Scientist: The surface our binder covers is a patch of strands and loops, plus the C-terminal tail, on the molybdopterin synthase sulfur carrier subunit of a Rhodospirillaceae bacterium.

The target is: MKIRIKLVAHAGKPVAGIGSDGEGELYVPDGATVGDVMARLDVARETLTMTLVNDEVVRPALHDAHVLAAGDLLTVFPPIEGG

The starting minibinder, 89 residues long, is: SKPPLDKEDVIEYLERMARRVKKYPNKNDKKVVRVLRAAFKALIRYMRGEVDVDDIRKALKDLKKLAKGHNHKGVDIVIALLELILKQQ

The two are predicted to dock like this:
């Protein structure tokens, strides 16, 4: 299935399928979770990130339980340094 | 109807960011850090209903003007949050 990705405050290091603006698309297996996608992107998801699916916050404790659907938009807000 | 942006989760994120910005000056510019801290606090007040959208829109204009000369990730975070909040209006 295909999902949309938006990495806020572009890291400056492009990931395959994601442009320099932090936006792109990723193909994942059916039944993939937010946690699975975060791990595949190798995006820092320490305790200070904020993650949204379709503009709704998904708390870190729920990342591994939140199953994504085709066409979902995953938005990741990173921490500010020092945390 | 569409689920709203959960303001408790956003406020918690903003409070953590405001605290982090105060403790760790940005390696690029101290003025950017000061403006960011003020912007995070203004966003928190907006999420609590203490100020209206006109106040945060003015803060967004000031931040966008500052951001043209700087590559601070915190600036991009605030802009993205403001845009997300305005989308929920």
């Amino acid at each position: 299935m295909k999902i949309r990705i938006k990495l806020v405050a572009h890291a400056g290091k492009p990931v395959a399928g994601i442009g320099s603006d932090g936006e792109g698309e990723l193909y994942v297996p059916d039944g993939a979770t937010v946690g699975d996608v975060m791990a595949r992107l190798d995006v820092a998801r320490e305790t200070l990130t904020m993650t949204l699916v379709n503009d709704e916050v998904v708390r870190p404790a729920l990342h591994d339980a939140h199953v994504l659907a085709a066409g979902d938009l995953l938005t990741v807000f990173p921490p500010i340094e020092g945390g | 109807s569409k689920p709203p942006l959960d303001k408790e989760d956003v406020i918690e994120y903003l409070e953590r960011m405001a605290r982090r910005v105060k403790k760790y000056p940005n390696k690029n510019d101290k003025k950017v850090v000061r403006v960011l801290r003020a912007a995070f606090k203004a966003l928190i007040r907006y999420m609590r209903g203490e100020v209206d959208v006109d106040d945060i829109r003015k803060a967004l204009k000031d931040l966008k003007k500052l951001a043209k000369g700087h590559n601070h990730k915190g600036v991009d975070i605030v802009i993205a949050l403001l845009e997300l909040i305005l989308k929920q209006q």

How do they meet?

Colleague: The structures and outcomes alike are computer predictions, not measurements. On binder helix 1, Asp9 forms a salt bridge with target Arg59, Tyr13 lies against target Met50 and Phe77, and Met17 meets the target's tail. On binder helix 4, Ala80, Leu81 and Leu84 gather around target Phe77.

Scientist: Is the binder mutant Asp9Glu/Val10Ala/Leu84Asp a weaker or stronger partner for the target?

Colleague: Far weaker, the prediction says, so the starting design remains the running best. The mutant cannot be placed reliably, leaving its contacts unknown. Leu84 touches target Phe77 and Asp55, so an aspartate there may both lose hydrophobic packing and repel Asp55, though the other substitutions could contribute.

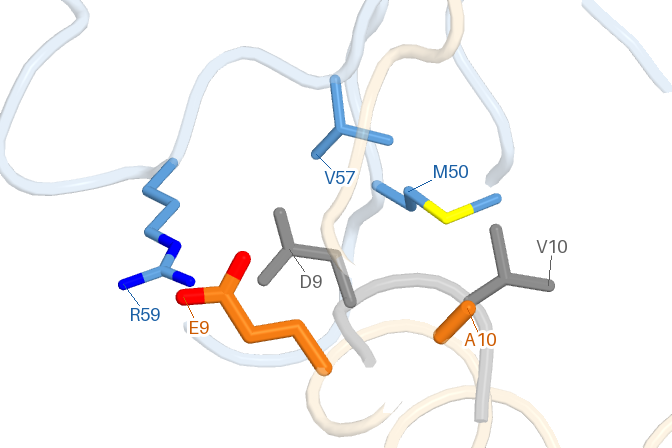
Asp9Glu and Val10Ala, laid onto the earlier design's pose, with old side chains gray, new ones orange, and target Met50, Val57 and Arg59 blue. The close-ups each come from a single predicted structure, whose polar contacts are dashed; the text follows the consensus of the predictions, so the two can differ.

Scientist: Suppose I claim that Asp6Ser/Met17Gln and the running best bind about equally. True or false?

Colleague: False; the mutant is predicted to bind better, and both substitutions are kept. Gln17 preserves methionine's packing against target Pro79 and Ile80 and adds hydrogen bonds to the target backbone at Leu48 and Ile80. An amide plausibly suits that exposed backbone. Ser6 arrives alongside it, losing aspartate's faint contact with target Arg59.

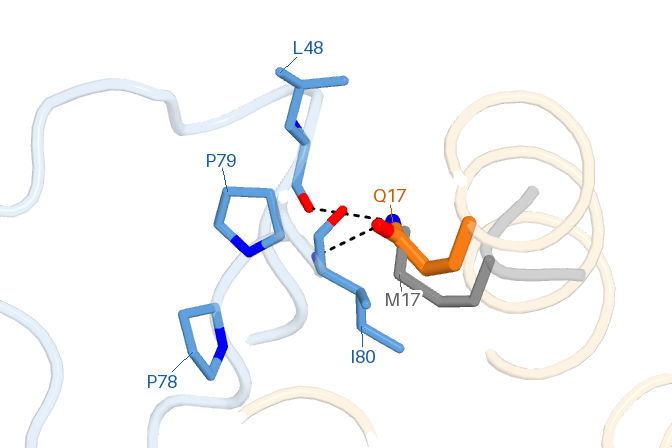
Met17Gln beside target Leu48, Pro79 and Ile80.

Scientist: Characterise the effect of Lys73Gln on binding.

Colleague: Favourable: predicted binding improves, and Gln73 is carried forward. On helix 4, the lysine only grazes target Ala9, whereas glutamine rests against target Glu81 and hydrogen-bonds to its backbone. This lone substitution suggests that holding the tail's backbone pays, even though binder Gln17 loses its bond to target Leu48.

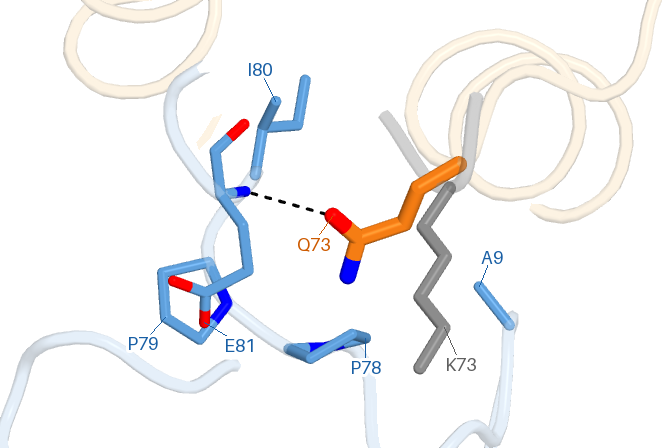
Lys73Gln beside target Ala9 and Pro78 through Glu81.

Scientist: Would Lys2Leu/Pro3Ser/Asn26Asp/Leu84Val be a stronger or a weaker candidate?

Colleague: Stronger, by prediction, and it becomes the running best. Ser3, in the binder's opening loop, hydrogen-bonds to target Glu56, and the existing Ser6 now bonds to Glu56 and the backbone of target Val57. Val84 trades target Phe77 for Leu52 while staying against Asp55. Binder Leu2 only brushes the target, and Asp26 makes no lasting contact. The new hydrogen bonds may explain the gain, but no substitution is isolated.

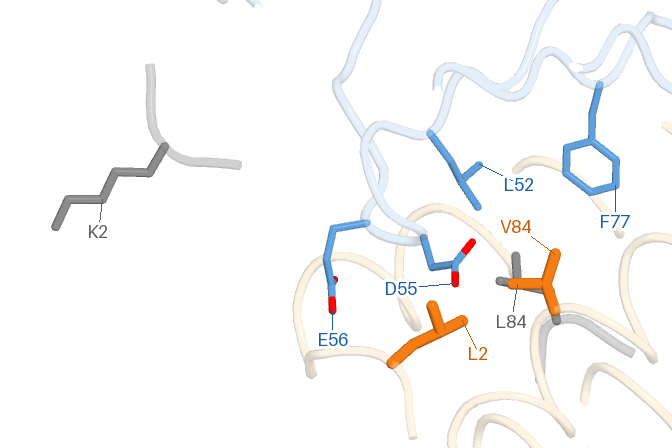
Leu84Val and Lys2Leu with target Leu52, Asp55, Glu56 and Phe77.

Scientist: Is Val10Pro/Arg16Val/Tyr24Phe/Ile77Leu a weaker or stronger partner?

Colleague: Much weaker, as modelled, so it is dropped. All the new side chains find target contacts: Pro10 with Met50 and Val57, Val16 with Leu48, Phe24 with Ile80, and Leu77 with Phe77 and Pro78. However, binder Ser3 and Ser6 lose their bonds to target Glu56. Proline lacks a backbone amide hydrogen and may distort helix 1 near those serines.

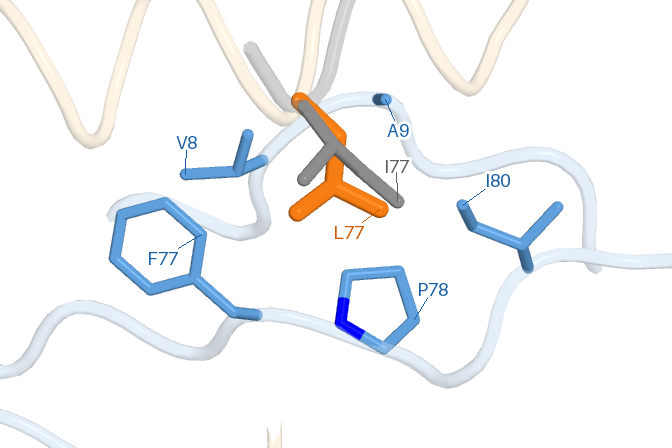
Ile77Leu among target Val8, Ala9, Phe77, Pro78 and Ile80.

Scientist: Glu8Leu/Gln17Asp and the running best bind about equally. True or false?

Colleague: False; predicted binding is far worse, and neither substitution stays. Binder position 8 has no steady target contact either way. Asp17 still touches target Ile80 but loses the hydrogen bond to its backbone, and binder Gln73 loses one to target Pro79. Aspartate is shorter than glutamine and its charged side chain cannot donate a hydrogen bond, which probably matters here.

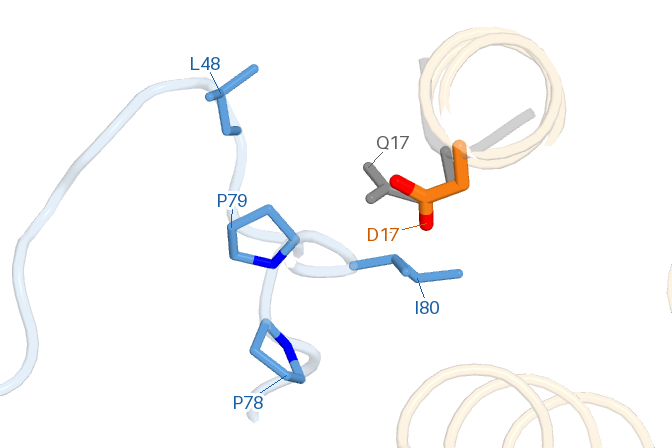
Gln17Asp beside target Leu48, Pro79 and Ile80.

Scientist: How would you characterise Gln17Asp/Ala80Phe/Leu81Met/Lys87Ile?

Colleague: Very unfavourable: modelled binding suffers greatly, and the running best stands. No trustworthy bound arrangement emerges, so I can only reason from the old contacts. The mutant removes the Gln17 amide and Lys87's salt bridge to target Asp55, and it puts a bulky ring where Ala80 fits against target Val8 and Phe77. Any of these could hurt.

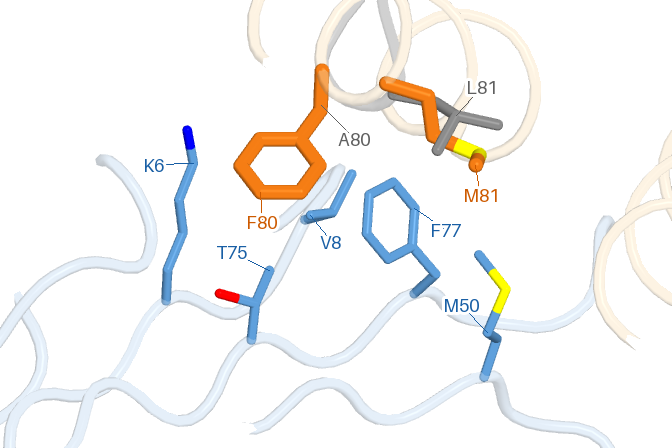
Ala80Phe and Leu81Met, laid onto the earlier design's pose, near target Val8, Met50 and Phe77.

Scientist: Would Ser6Gly/Asp9Leu make a stronger or a weaker candidate?

Colleague: Neither; it is predicted to be about equivalent and is not adopted. Leu9 lies against target Val57 and Arg59 as aspartate does, without the salt bridge. Gly6 gives up serine's hydrogen bonds, and binder Lys87 loses its pairing with target Asp55. Gains and losses may cancel.

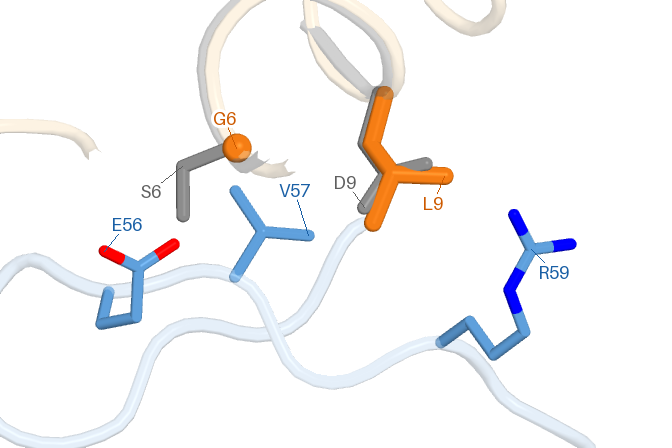
Asp9Leu and Ser6Gly with target Glu56, Val57 and Arg59.

Scientist: Is Asp9Leu/Val21Leu a weaker or stronger partner?

Colleague: Stronger, in the prediction, and both substitutions are kept. Leu9 again covers target Val57 and Arg59, this time with binder Ser6 intact. Further along helix 1, Leu21 settles against target Ile80, which valine hardly reaches. Added hydrophobic contact is a plausible cause, although neither leucine can take sole credit. The salt bridge to Arg59 appears dispensable.

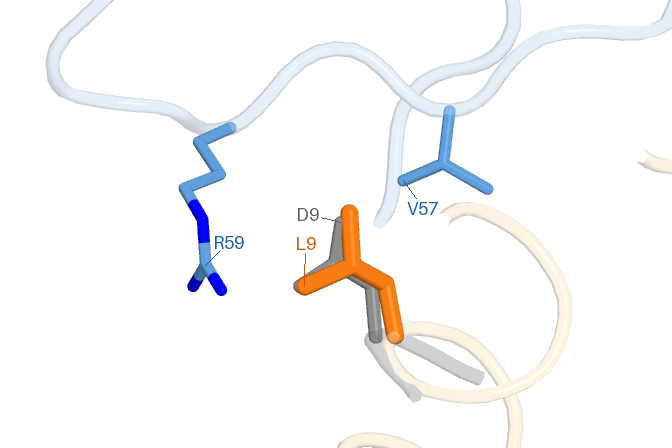
Asp9Leu beside target Val57 and Arg59.

Scientist: Gln88Asn binds about as well as the running best. True or false?

Colleague: True, they are predicted to bind about equally, so Gln88 stays. At the end of helix 4, asparagine turns a glancing contact with target Asp55 into a hydrogen bond. Such a peripheral bond may do little more than replace one with water.

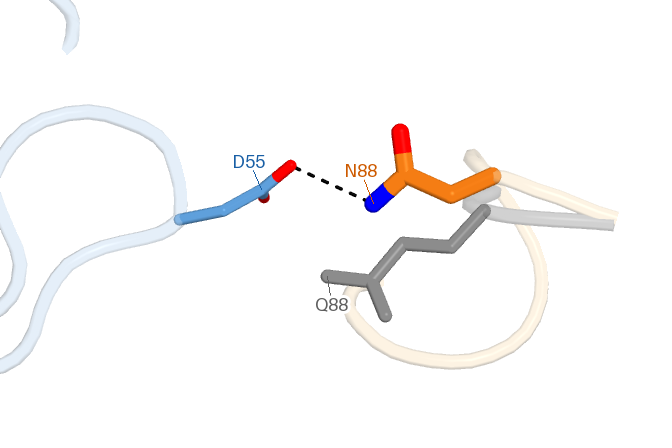
Gln88Asn beside target Asp55.

Scientist: Characterise the effect of Leu2Ala/Gln73Tyr/Val84Ala.

Colleague: Unfavourable: predicted binding falls sharply, and the mutant is set aside. Gln73 touches target Ala9 and Ile80 and bonds to the target backbone at Pro79 and Glu81, while tyrosine merely skims Ala9. Losing that hold is a likely cause. Ala84 also shifts from target Leu52 to Asp55, however, and Ala2 is as marginal as the leucine it replaces.

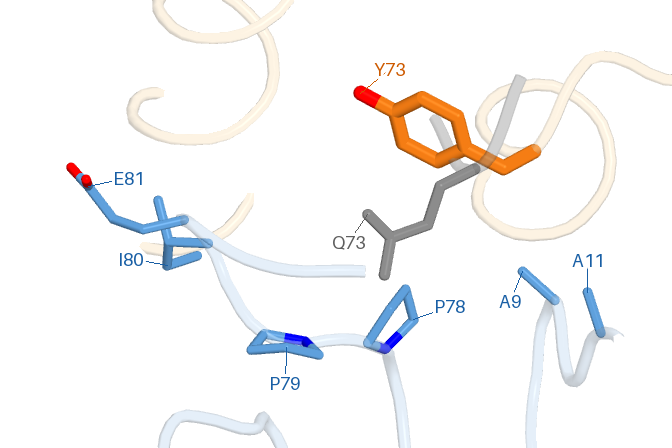
Gln73Tyr with target Ala9 and Pro78 through Glu81.

Scientist: Would Leu9Arg/Val10Leu be a stronger or a weaker candidate?

Colleague: Far weaker, as computed, so the running best is unchanged. The contacts don't explain it: Arg9 still meets target Val57 and Arg59, and Leu10 still meets target Met50. Repulsion between the arginines, or crowding by the larger Leu10, is possible.

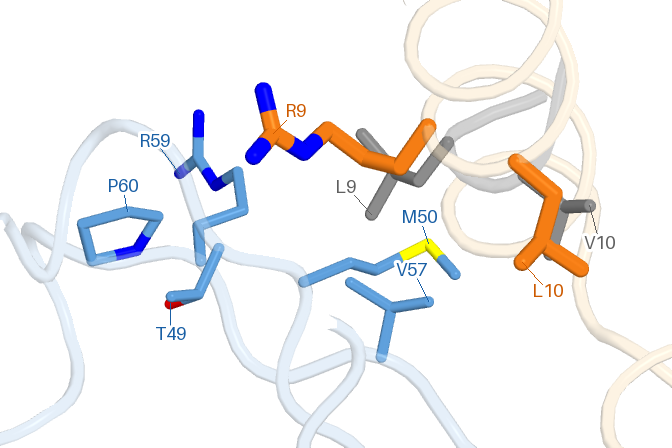
Leu9Arg and Val10Leu with target Met50, Val57 and Arg59.

Scientist: Is Ser6Asn/Gln73Lys a weaker or stronger partner?

Colleague: Weaker, by prediction, and it is not kept. Lys73 gains a salt bridge with target Glu81 and retains the bond to target Pro79, but loses the bond to Glu81's backbone. Asn6 loses serine's bond to the backbone of target Val57. The new charge pair apparently fails to compensate, which agrees with the earlier preference for Gln73.

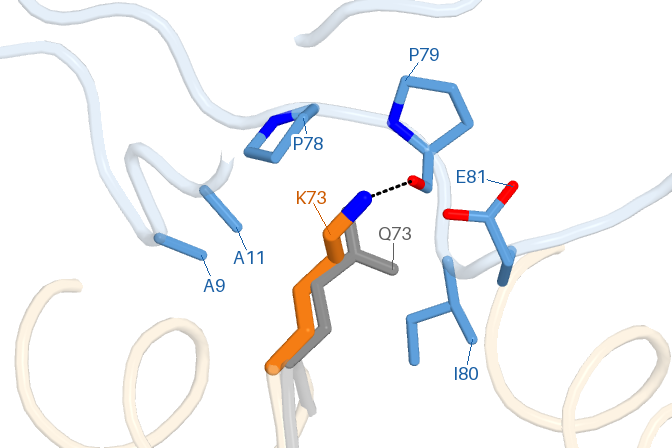
Gln73Lys with target Ala9, Pro79 and Glu81.

Scientist: Leu2Met/Val10Ile/Ala42Leu and the running best bind about equally. True or false?

Colleague: False; the mutant is expected to bind better and becomes the running best. Ile10 keeps valine's contact with target Met50 and also reaches target Val57, perhaps filling that hydrophobic patch more fully. Binder Ser3 regains a backbone hydrogen bond to target Glu56. Met2 touches the target only lightly and Leu42 has no steady contact, though either could help indirectly.

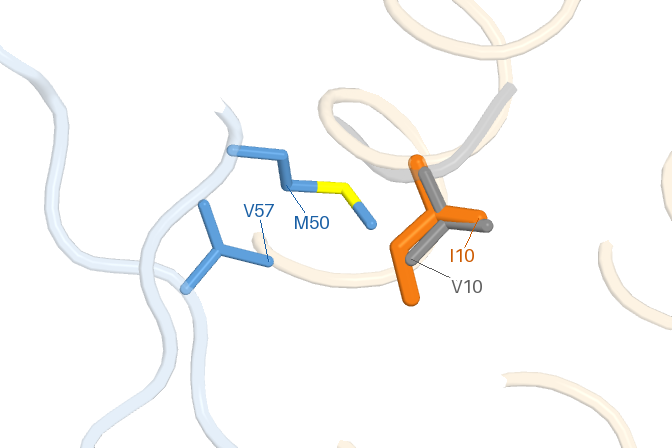
Val10Ile beside target Met50 and Val57.

Scientist: How would you characterise Tyr13Phe/Ala80Asp?

Colleague: Unfavourable: predicted binding suffers, so both are discarded. Phe13 still lies against target Met50 and Phe77 but, lacking the hydroxyl, loses the bond to the backbone of target Pro78. Asp80 forms a salt bridge with target Lys6 while binder Glu83 loses its own, and it brings a charge against hydrophobic target Val8 and Phe77. Either substitution could be responsible.

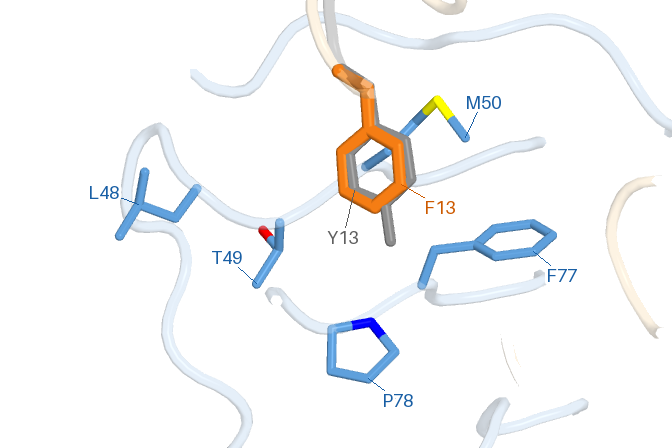
Tyr13Phe with target Thr49, Met50, Phe77 and Pro78.

Scientist: Would Gln17Phe/Tyr24Asp/Phe40Ile/Asp76Asn be a stronger or a weaker candidate?

Colleague: Weaker, as modelled, and the running best holds. Phe17 touches target Ile80 without bonding to its backbone, and binder Arg20 loses its bond there too. Ile40, on helix 2, no longer reaches Ile80, the loop residue Asp24 leaves target Gly82, and Asn76 loosens against target Ala9. Together they seem to relax the hold on the tail.

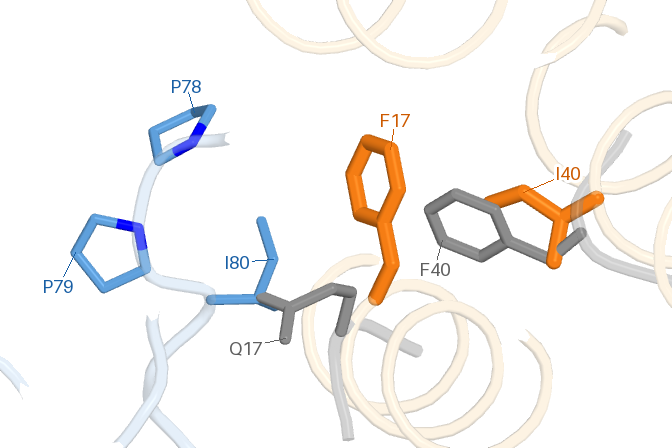
Gln17Phe and Phe40Ile with target Pro78, Pro79 and Ile80.

Scientist: Which design is best overall?

Colleague: The one carrying Lys2Met/Pro3Ser/Asp6Ser/Asp9Leu/Val10Ile/Met17Gln/Val21Leu/Asn26Asp/Ala42Leu/Lys73Gln/Leu84Val. It is predicted to bind far better than the start, with a confidently modelled interface.

Its sequence is: SMSPLSKELIIEYLERQARRLKKYPDKNDKKVVRVLRAAFKLLIRYMRGEVDVDDIRKALKDLKKLAKGHNHQGVDIVIALLEVILKQQ

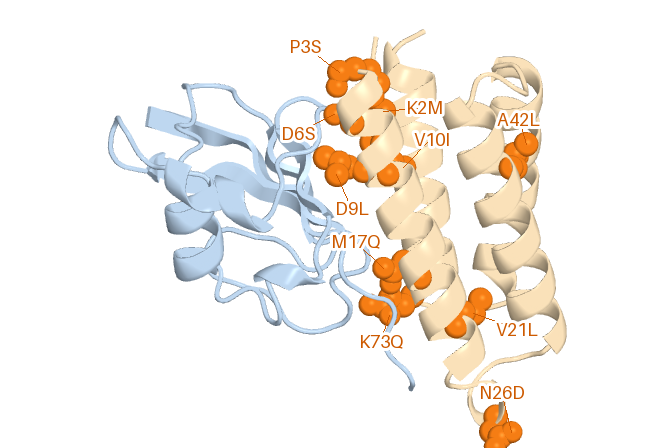
The whole final complex, with the target pale blue, the binder pale orange, and side chains that differ from the start as orange spheres.

Scientist: So what does this target want from a binder?

Colleague: The predictions favour hydrogen bonds to the backbone of the target's tail, from Pro78 to Glu81, supplied by binder Tyr13, Gln17, Arg20 and Gln73. Gln73 has the cleanest support, since most other substitutions come in groups. They also favour a hydrophobic centre, with binder Leu9 and Ile10 over target Val57 and Met50, a small Ala80 and Leu81 against target Phe77, and Val84 on target Leu52. At the edge, small polar side chains at binder positions 3 and 6 appear to suit target Glu56.

The poorer predictions argue against proline in helix 1, arginine at binder position 9, aspartate at 17, 80 or 84, and aromatic rings in place of Gln17 or Gln73. Above all, they favour keeping the hydrogen bonds to the target's backbone over trading them for a new salt bridge.